The target was the serine/threonine-protein kinase toxin HipA, in a sequence that may cover just one domain: MKTAYVYMHDYFAGILTETDDGYVFSYDPDYLKSENAEPVSLTLPLLDKTYKSKVLFPFFDGLIPEGWLLDIVKKNWRYEYDIRDRMSLLMVCCKDCIGAVSIQADKKEADEVYK

The starting binder was a nanobody: QVQLQESGGGLVAAGGSLRLSCAASGNISNIYATGWYRQAPGKERELVASIYSDGRTYYADSVKGRFTISRDNAKNTVYLAMASLKPEDTAVYYCAAYKAESSGNVIIIDDNGIYWGQGTQVTVSS

Predicted starting complex, target first:
Amino acid sequence: MKTAYVYMHDYFAGILTETDDGYVFSYDPDYLKSENAEPVSLTLPLLDKTYKSKVLFPFFDGLIPEGWLLDIVKKNWRYEYDIRDRMSLLMVCCKDCIGAVSIQADKKEADEVYK
Amino acid sequence: QVQLQESGGGLVAAGGSLRLSCAASGNISNIYATGWYRQAPGKERELVASIYSDGRTYYADSVKGRFTISRDNAKNTVYLAMASLKPEDTAVYYCAAYKAESSGNVIIIDDNGIYWGQGTQVTVSS
């Protein structure tokens, strides 16, 4: 079971979890109430609901580099990662994504500053 | 399997209006959301507006106040009314939909992911 912390514009937005049966996403309740809230995609509207999917949600899967760019990332980060393990690739490749979304394995210490 | 057919695109002068239509056919039960994406040449596809089975809507900041999404359940058709069009609205507009089931507080997204239309060109001349 893997857990990723999803940030939108450096605000903690929600949690993505890989389970035996697939993927689960939920927005953080404080994020849903904030003036900075933005939905991550069509499939993940800003609702206090639990979203489940058997495959990695298309928005997150689309953040993973493809082709020769992915080969470079895999060389740099370790040969032990399985290319079929989309969750691990997401967490390695998208720590410092440019743009609205970043993926962290650990919740940022500074979350309280970004009210 | 769901088939989406867009219509209503075309060439329009800046400040003008268009209404796009997205007609759904096939196995259309459990469509949870329908939305419009757009993609200009050399740019990433972006979500413009969406409407959900409970009637809730979403609009991107770039189109708020100018675009209105609506649904006609009798015709299984979703509309995007676009007003005060700007040259930067020029793009191919894609209808997209996905199926999900709601069970209590859980939304289970269908295995087939997002269904896409073929796209309709909107060109706004300056």
């Amino acid at each position: 079971m893997k857990t990723a912390y999803v940030y939108m514009h450096d605000y903690f937005a929600g949690i993505l979890t890989e389970t035996d049966d697939g993927y689960v996403f939920s927005y953080d309740p404080d994020y849903l109430k904030s003036e900075n809230a933005e939905p991550v995609s069509l499939t993940l509207p800003l609702l206090d609901k639990t979203y489940k999917s058997k495959v990695l949600f298309p928005f997150f899967d689309g953040l993973i580099p493809e082709g020769w760019l992915l080969d470079i990332v895999k060389k740099n980060w370790r040969y032990e990662y399985d290319i079929r393990d989309r969750m691990s690739l997401l967490m390695v490749c998208c720590k410092d994504c440019i743009g609205a979304v970043s993926i962290q394995a650990d919740k940022k210490e500074a979350d309280e500053v970004y009210k | 399997q769901v088939q989406l057919q867009e219509s209503g695109g075309g060439l329009v002068a800046a400040g003008g209006s268009l209404r796009l239509s997205c007609a759904a056919s096939g196995n259309i039960s459990n469509i949870y959301a329908t939305g419009w994406y757009r993609q200009a040449p050399g740019k990433e596809r972006e979500l413009v507006a969406s409407i959900y089975s409970d009637g809730r809507t979403y609009y991107a900041d770039s189109v708020k106040g100018r675009f209105t999404i609506s649904r006609d359940n009798a015709k299984n058709t979703v509309y995007l009314a676009m007003a005060s069009l700007k040259p930067e609205d020029t793009a191919v507009y894609y209808c997209a939909a996905y199926k999900a089931e709601s069970s209590g507080n859980v939304i289970i997204i269908d295995d087939n992911g997002i269904y896409w239309g073929q796209g309709t060109q909107v060109t706004v001349s300056s």

The site ran mainly from HipA's Pro39 to Phe57. The binder's CDR2 and framework covered a loop carrying Leu42, while CDR3 paired with the strand from Thr50 to Ser53. Numbering is sequential along each chain, without an antibody scheme, and every mutation was in the binder. All the structures and binding effects here were model predictions, not experimental findings.

## Mutant 1

With phenylalanine in place of Tyr32, leucine for Asn105, threonine for Ile109 and glutamate for Asp111, the complex was predicted to be far less stable. No reliable pose emerged. Ile109 had packed against HipA's Phe57, and smaller, polar threonine may have suited that ring poorly.

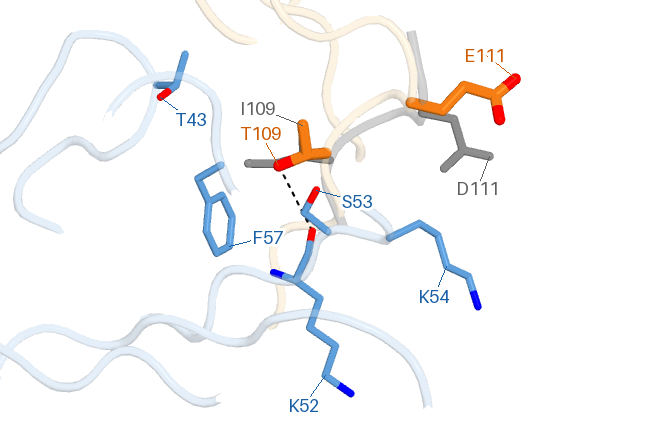
Threonine for Ile109 and glutamate for Asp111 near HipA's Lys54 and Phe57, with old side chains gray, new ones orange and target residues blue. Throughout, dashed lines are the polar contacts of just the one model drawn; the description keeps to bonds found in a majority of the models.

## Mutant 2

What lysine in place of Arg56, glutamate for Val106 and tryptophan for Ile109 did, basically, was boost predicted binding. Valine had only rested against HipA's Lys52, whereas glutamate added a salt bridge. Tryptophan kept the Phe57 contact, reached Ser53 and Pro58, and hydrogen-bonded to the target's Thr43 backbone. Lysine lay against HipA's Leu46, where arginine had met Leu47. The three shared the credit, and this became the running best.

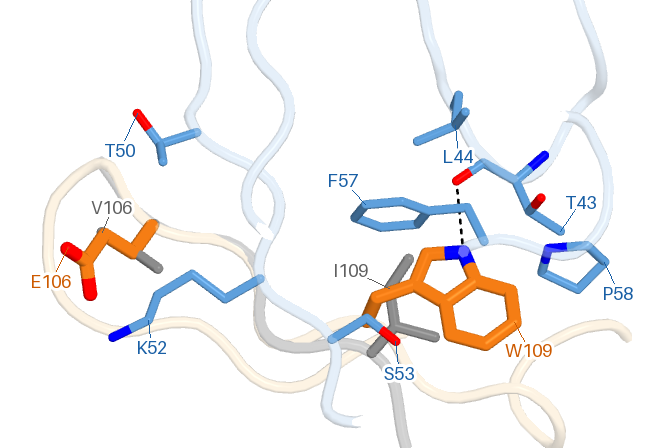
Tryptophan for Ile109 and glutamate for Val106, with HipA's Thr43, Lys52 and Phe57.

## Mutant 3

In this model, leucine in place of Gly35, isoleucine for Ser50 and glycine for Ser53 appeared to leave the binder much worse at binding. Its placement became uncertain. Gly35 and Ser50 had just grazed HipA's Leu42, so larger side chains may have crowded it.

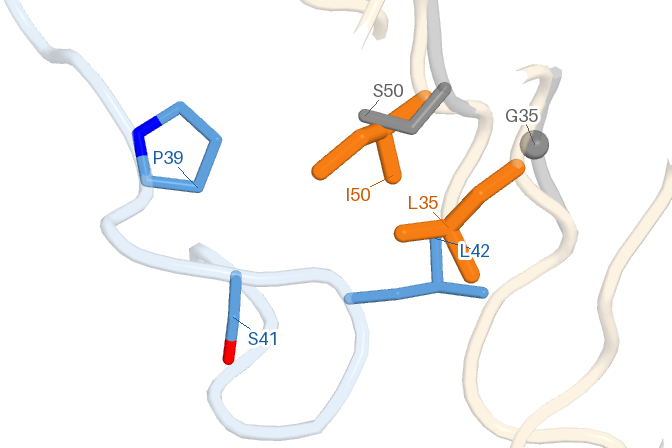
Isoleucine for Ser50 and leucine for Gly35, overlaid on the earlier pose beside HipA's Pro39 and Leu42.

## Mutant 4

Next came threonine in place of Gly35, aspartate for Gly104 and valine for Ile108, and predicted binding was far weaker than that of the running best. No convincing complex formed. All three original residues had only brushed the target, so their contacts explained little.

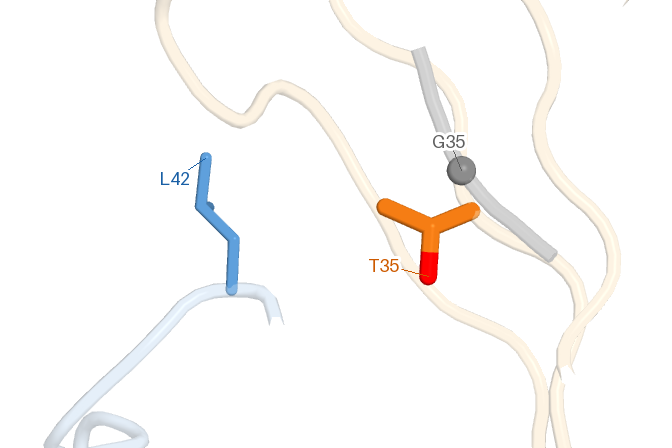
Threonine for Gly35, beside HipA's Leu42.

## Mutant 5

Isoleucine in place of Ser50, arginine for Glu106, methionine for Trp109 and glutamate for Ile114 likely disfavored complex formation, strongly so in the model. The pose was unresolved, but arginine put a positive charge where glutamate had paired with HipA's Lys52, a plausible source of repulsion.

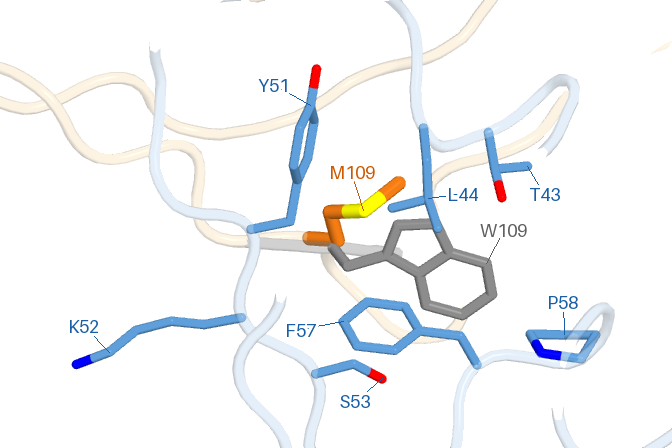
Methionine for Trp109, with HipA's Thr43, Tyr51 and Phe57.

## Mutant 6

Once the binder acquired aspartate in place of Glu101, isoleucine for Trp109 and valine for Ile114, the modelled complex was less stable. Isoleucine packed against HipA's Tyr51 and Phe57 but lacked tryptophan's wider reach. Valine scarcely reached the target's Thr43, which Ile114 had covered, and position 101 had no lasting contact either way. Lost packing along HipA's Pro45 to Leu47 may have outweighed new hydrogen bonds elsewhere.

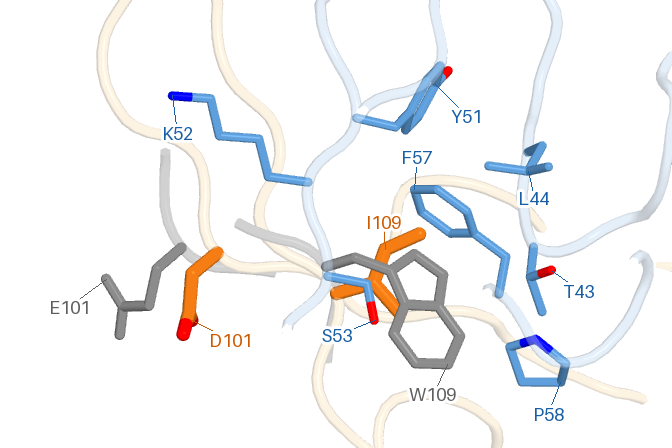
Isoleucine for Trp109 and aspartate for Glu101, with HipA's Thr43, Tyr51 and Phe57.

## Mutant 7

What histidine in place of Tyr98, methionine for Gly104 and phenylalanine for Glu106 did was sharply reduce predicted binding. No dependable arrangement was found. Tyr98 had covered HipA's Thr43 and Pro45, and phenylalanine could not supply glutamate's salt bridge to Lys52; either change may have mattered.

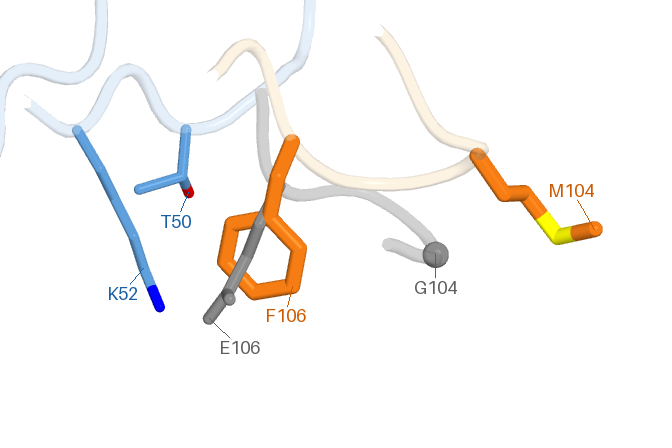
Phenylalanine for Glu106 and methionine for Gly104, with HipA's Thr50 and Lys52.

## Mutant 8

In this model, serine in place of Lys56, proline for Tyr98, isoleucine for Trp109 and glycine for Asp111 appeared to leave the binder worse at binding. Serine lost hold of HipA's Leu46, and proline of Thr43 and Pro45, which probably cost useful packing. Isoleucine again met the target's Tyr51 and Phe57, while glycine only skimmed the surface.

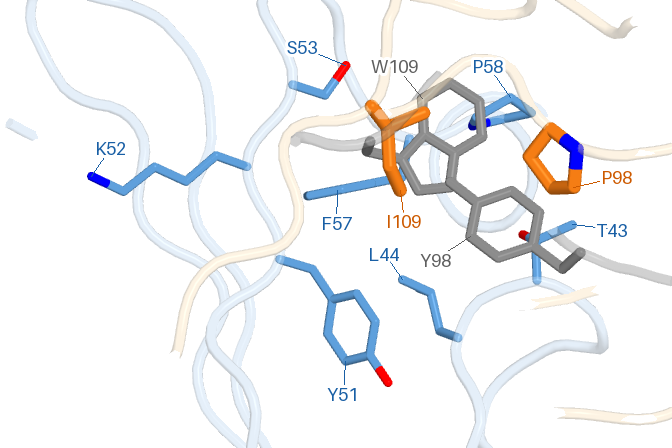
Isoleucine for Trp109 and proline for Tyr98, with HipA's Thr43, Tyr51 and Phe57.

## Mutant 9

The mutant with serine in place of Gly35, threonine for both Ser50 and Tyr58, and arginine for Trp109 had far weaker predicted binding than the running best. It found no settled position. Arginine brought charge to the largely nonpolar patch around HipA's Phe57, which may have been costly.

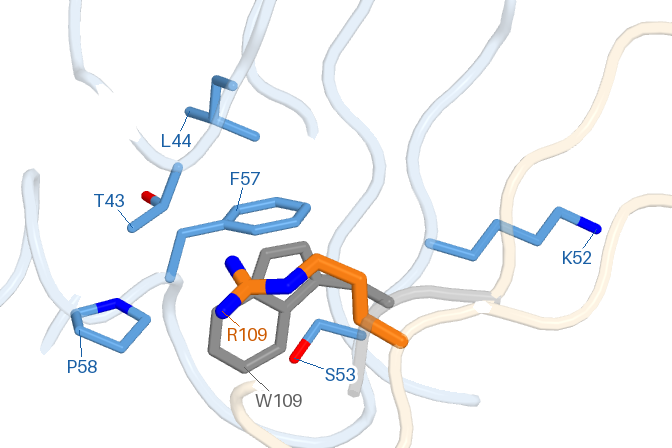
Arginine for Trp109, with HipA's Leu44, Phe57 and Pro58.

## Mutant 10

Tryptophan in place of Tyr52, asparagine for Lys56, leucine for Tyr58 and serine for Ala97 were predicted to disfavor complex formation heavily. The docking was unreliable. Tyr52 had nestled against HipA's Pro39 and Pro45 to Leu47, where a larger ring perhaps did not fit.

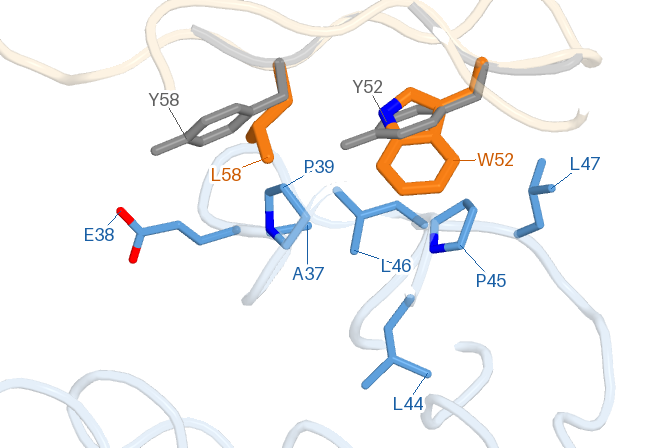
Tryptophan for Tyr52 and leucine for Tyr58, overlaid on the earlier pose with HipA's Pro39, Pro45 and Leu46.

## Mutant 11

With phenylalanine in place of Tyr52, aspartate for Asn105, and valine for both Trp109 and Ile114, the complex was expected to be much less stable. No trustworthy structure resulted. Asn105 had hydrogen-bonded to the backbone of HipA's Asp48, where another acid might be repelled, and valine offered Phe57 less surface.

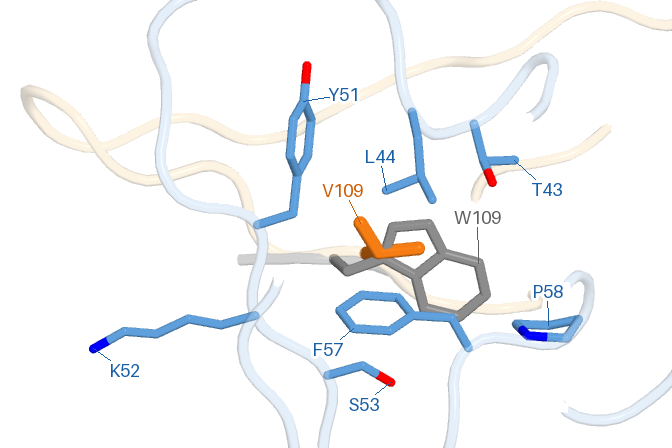
Valine for Trp109, with HipA's Leu44, Tyr51 and Phe57.

## Mutant 12

What asparagine in place of Tyr52, tyrosine for Ile108 and aspartate for Gly113 did was improve predicted binding. Asparagine traded the ring's broad packing for a hydrogen bond to HipA's Leu46 backbone, while still touching Leu47. Tyrosine lay against the target's Lys52, which isoleucine had hardly reached, and Asp113 made no steady contact. These gains apparently outweighed the loss of Trp109's hydrogen bond, and this became the running best.

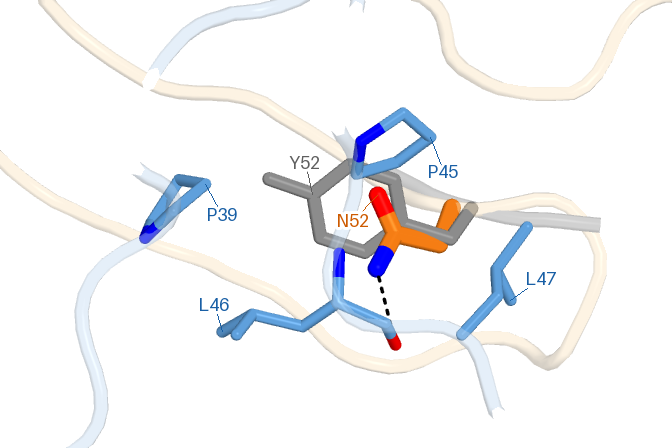
Asparagine for Tyr52, with HipA's Pro45, Leu46 and Leu47.

## Mutant 13

In this model, leucine in place of Asn52, aspartate for Gly104 and asparagine for Ile107 appeared to leave a far poorer binder. Its pose was in doubt. Leucine's side chain could not hydrogen-bond to HipA's Leu46, and polar asparagine probably replaced Ile107 poorly against the target's Lys49 and Tyr51.

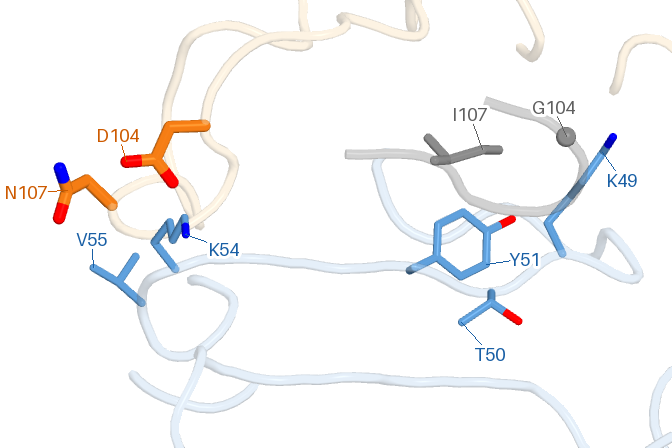
Asparagine for Ile107 and aspartate for Gly104, overlaid on the earlier pose with HipA's Lys49 and Tyr51.

## Mutant 14

Then came leucine in place of Tyr58, isoleucine for Trp109, leucine for Asn112 and valine for Ile114, with predicted binding stronger than that of the running best. Leu58 kept contact with HipA's Pro39 but left Glu38. Ile109 settled among the target's hydrophobic Leu44, Tyr51 and Phe57. Leu112 packed against HipA's Thr43 as position 114 let go of it. That replacement contact, absent from mutant 6, may help explain why the same mutations at 109 and 114 fared differently here. All four were carried forward.

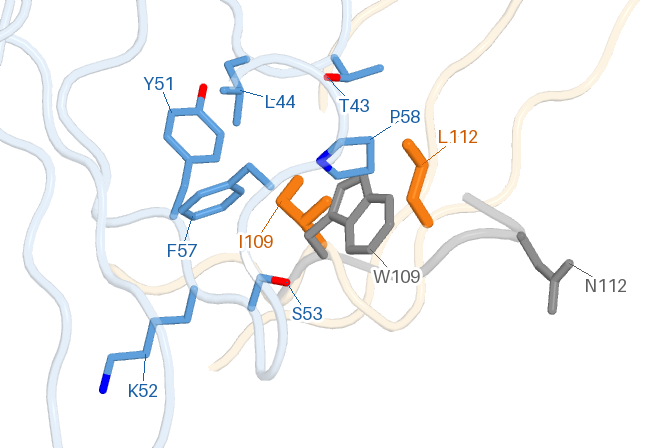
Isoleucine for Trp109 and leucine for Asn112, with HipA's Thr43, Leu44, Tyr51 and Phe57.

## Mutant 15

Serine in place of both Asn105 and Ile107, with threonine for Glu106, likely disfavored complex formation, and by a wide computed margin. No clear binding mode remained. The shorter side chains presumably gave up the salt bridge to HipA's Lys52 and the packing against Lys49 and Tyr51.

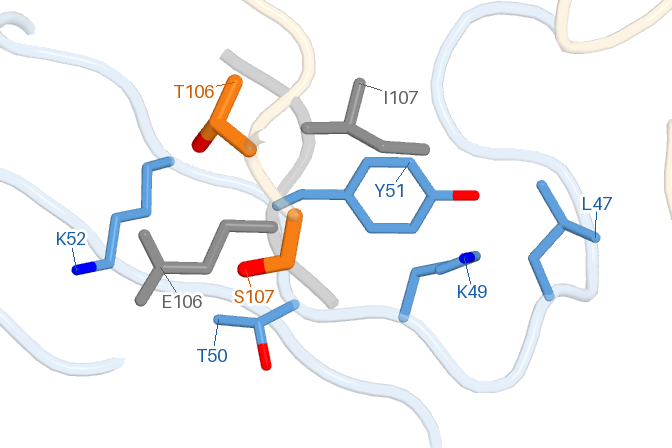
Serine for Ile107 and threonine for Glu106, overlaid on the earlier pose with HipA's Lys49, Tyr51 and Lys52.

## Mutant 16

Given tyrosine in place of Asn52, serine for Lys56, and aspartate for both Glu106 and Tyr108, the modelled complex was far less stable. The binder could not be placed confidently. Both aspartates offered negative charge to HipA's Lys52, but may have lacked the reach and packing surface of glutamate and tyrosine.

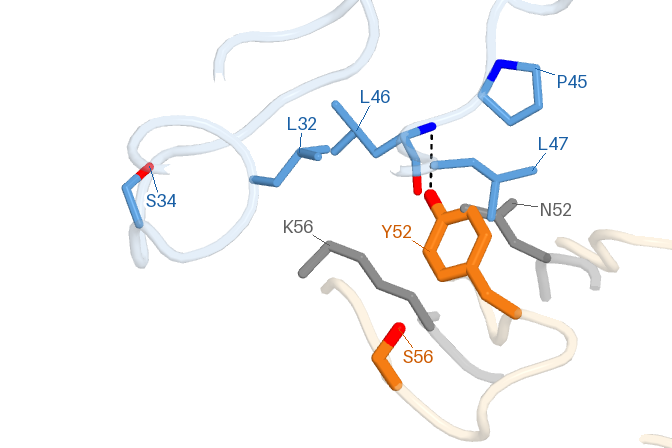
Tyrosine for Asn52 and serine for Lys56, with HipA's Pro45, Leu46 and Leu47.

## Mutant 17

What phenylalanine in place of Asn52, tyrosine for Leu58 and proline for Ile107 did was greatly reduce predicted binding. No credible pose survived. Ile107's backbone had hydrogen-bonded to HipA's Thr50 and Lys52, and proline, lacking an amide hydrogen, probably broke that pairing.

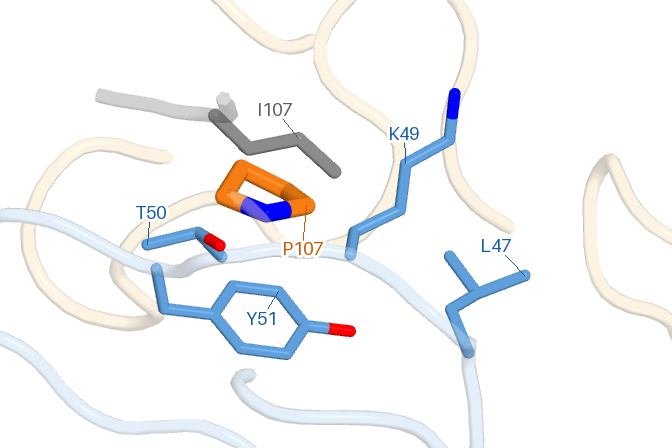
Proline for Ile107, overlaid on the earlier pose with HipA's Lys49, Thr50 and Tyr51.

## Mutant 18

In this model, serine in place of both Asn105 and Ile109, with lysine for Glu106, appeared to leave the binder far worse at binding. The geometry was uncertain. Lysine may have repelled HipA's Lys52, and serine offered little to the hydrophobic patch at Phe57.

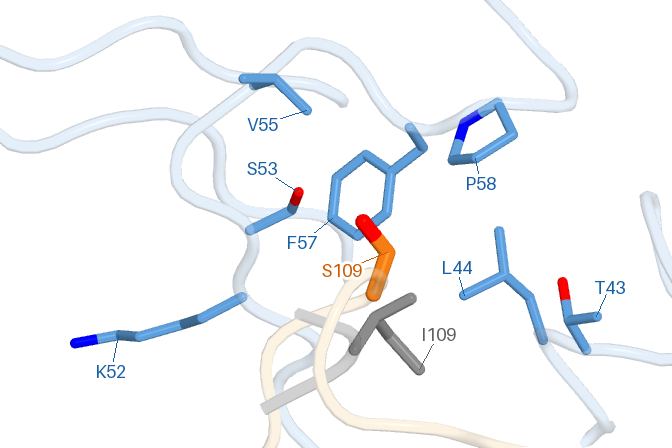
Serine for Ile109, with HipA's Leu44, Val55 and Phe57.

## What the target wanted

The overall best was mutant 14, predicted to bind far better than the start, with a moderately confident interface: QVQLQESGGGLVAAGGSLRLSCAASGNISNIYATGWYRQAPGKERELVASINSDGKTLYADSVKGRFTISRDNAKNTVYLAMASLKPEDTAVYYCAAYKAESSGNEIYIDDLDVYWGQGTQVTVSS

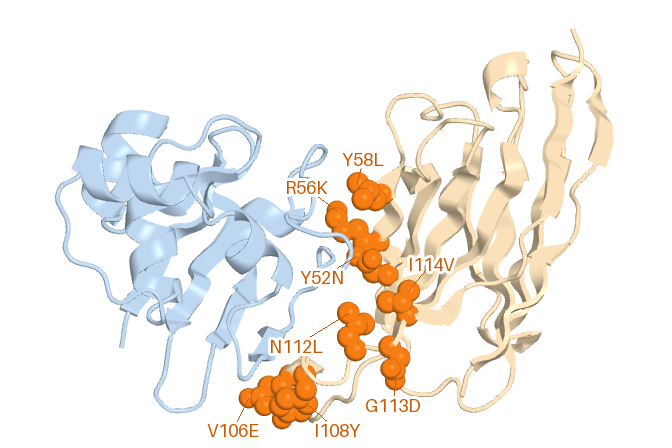
The whole final complex, with HipA pale blue, the binder pale orange and side chains that differ from the start as orange spheres.

Because mutations always came in groups, individual preferences remained inferences. The predictions favored a CDR3 whose backbone at 105, 107 and 109 paired with HipA's Thr50 and Lys52. They favored isoleucine at 107 against the target's Tyr51, isoleucine or tryptophan at 109 against Phe57, and glutamate at 106 with tyrosine at 108 around Lys52.

Along HipA's loop, they favored the binder's Tyr98 and Leu112 over Thr43, Asn52 bonded to the Leu46 backbone, Lys56 against Leu46 and Leu58 against Pro39. The changes to avoid, on these predictions, were positive charge at 106, proline or polar residues at 107, small or charged residues at 109, and added bulk at binder positions 35 and 50, beside the target's Leu42.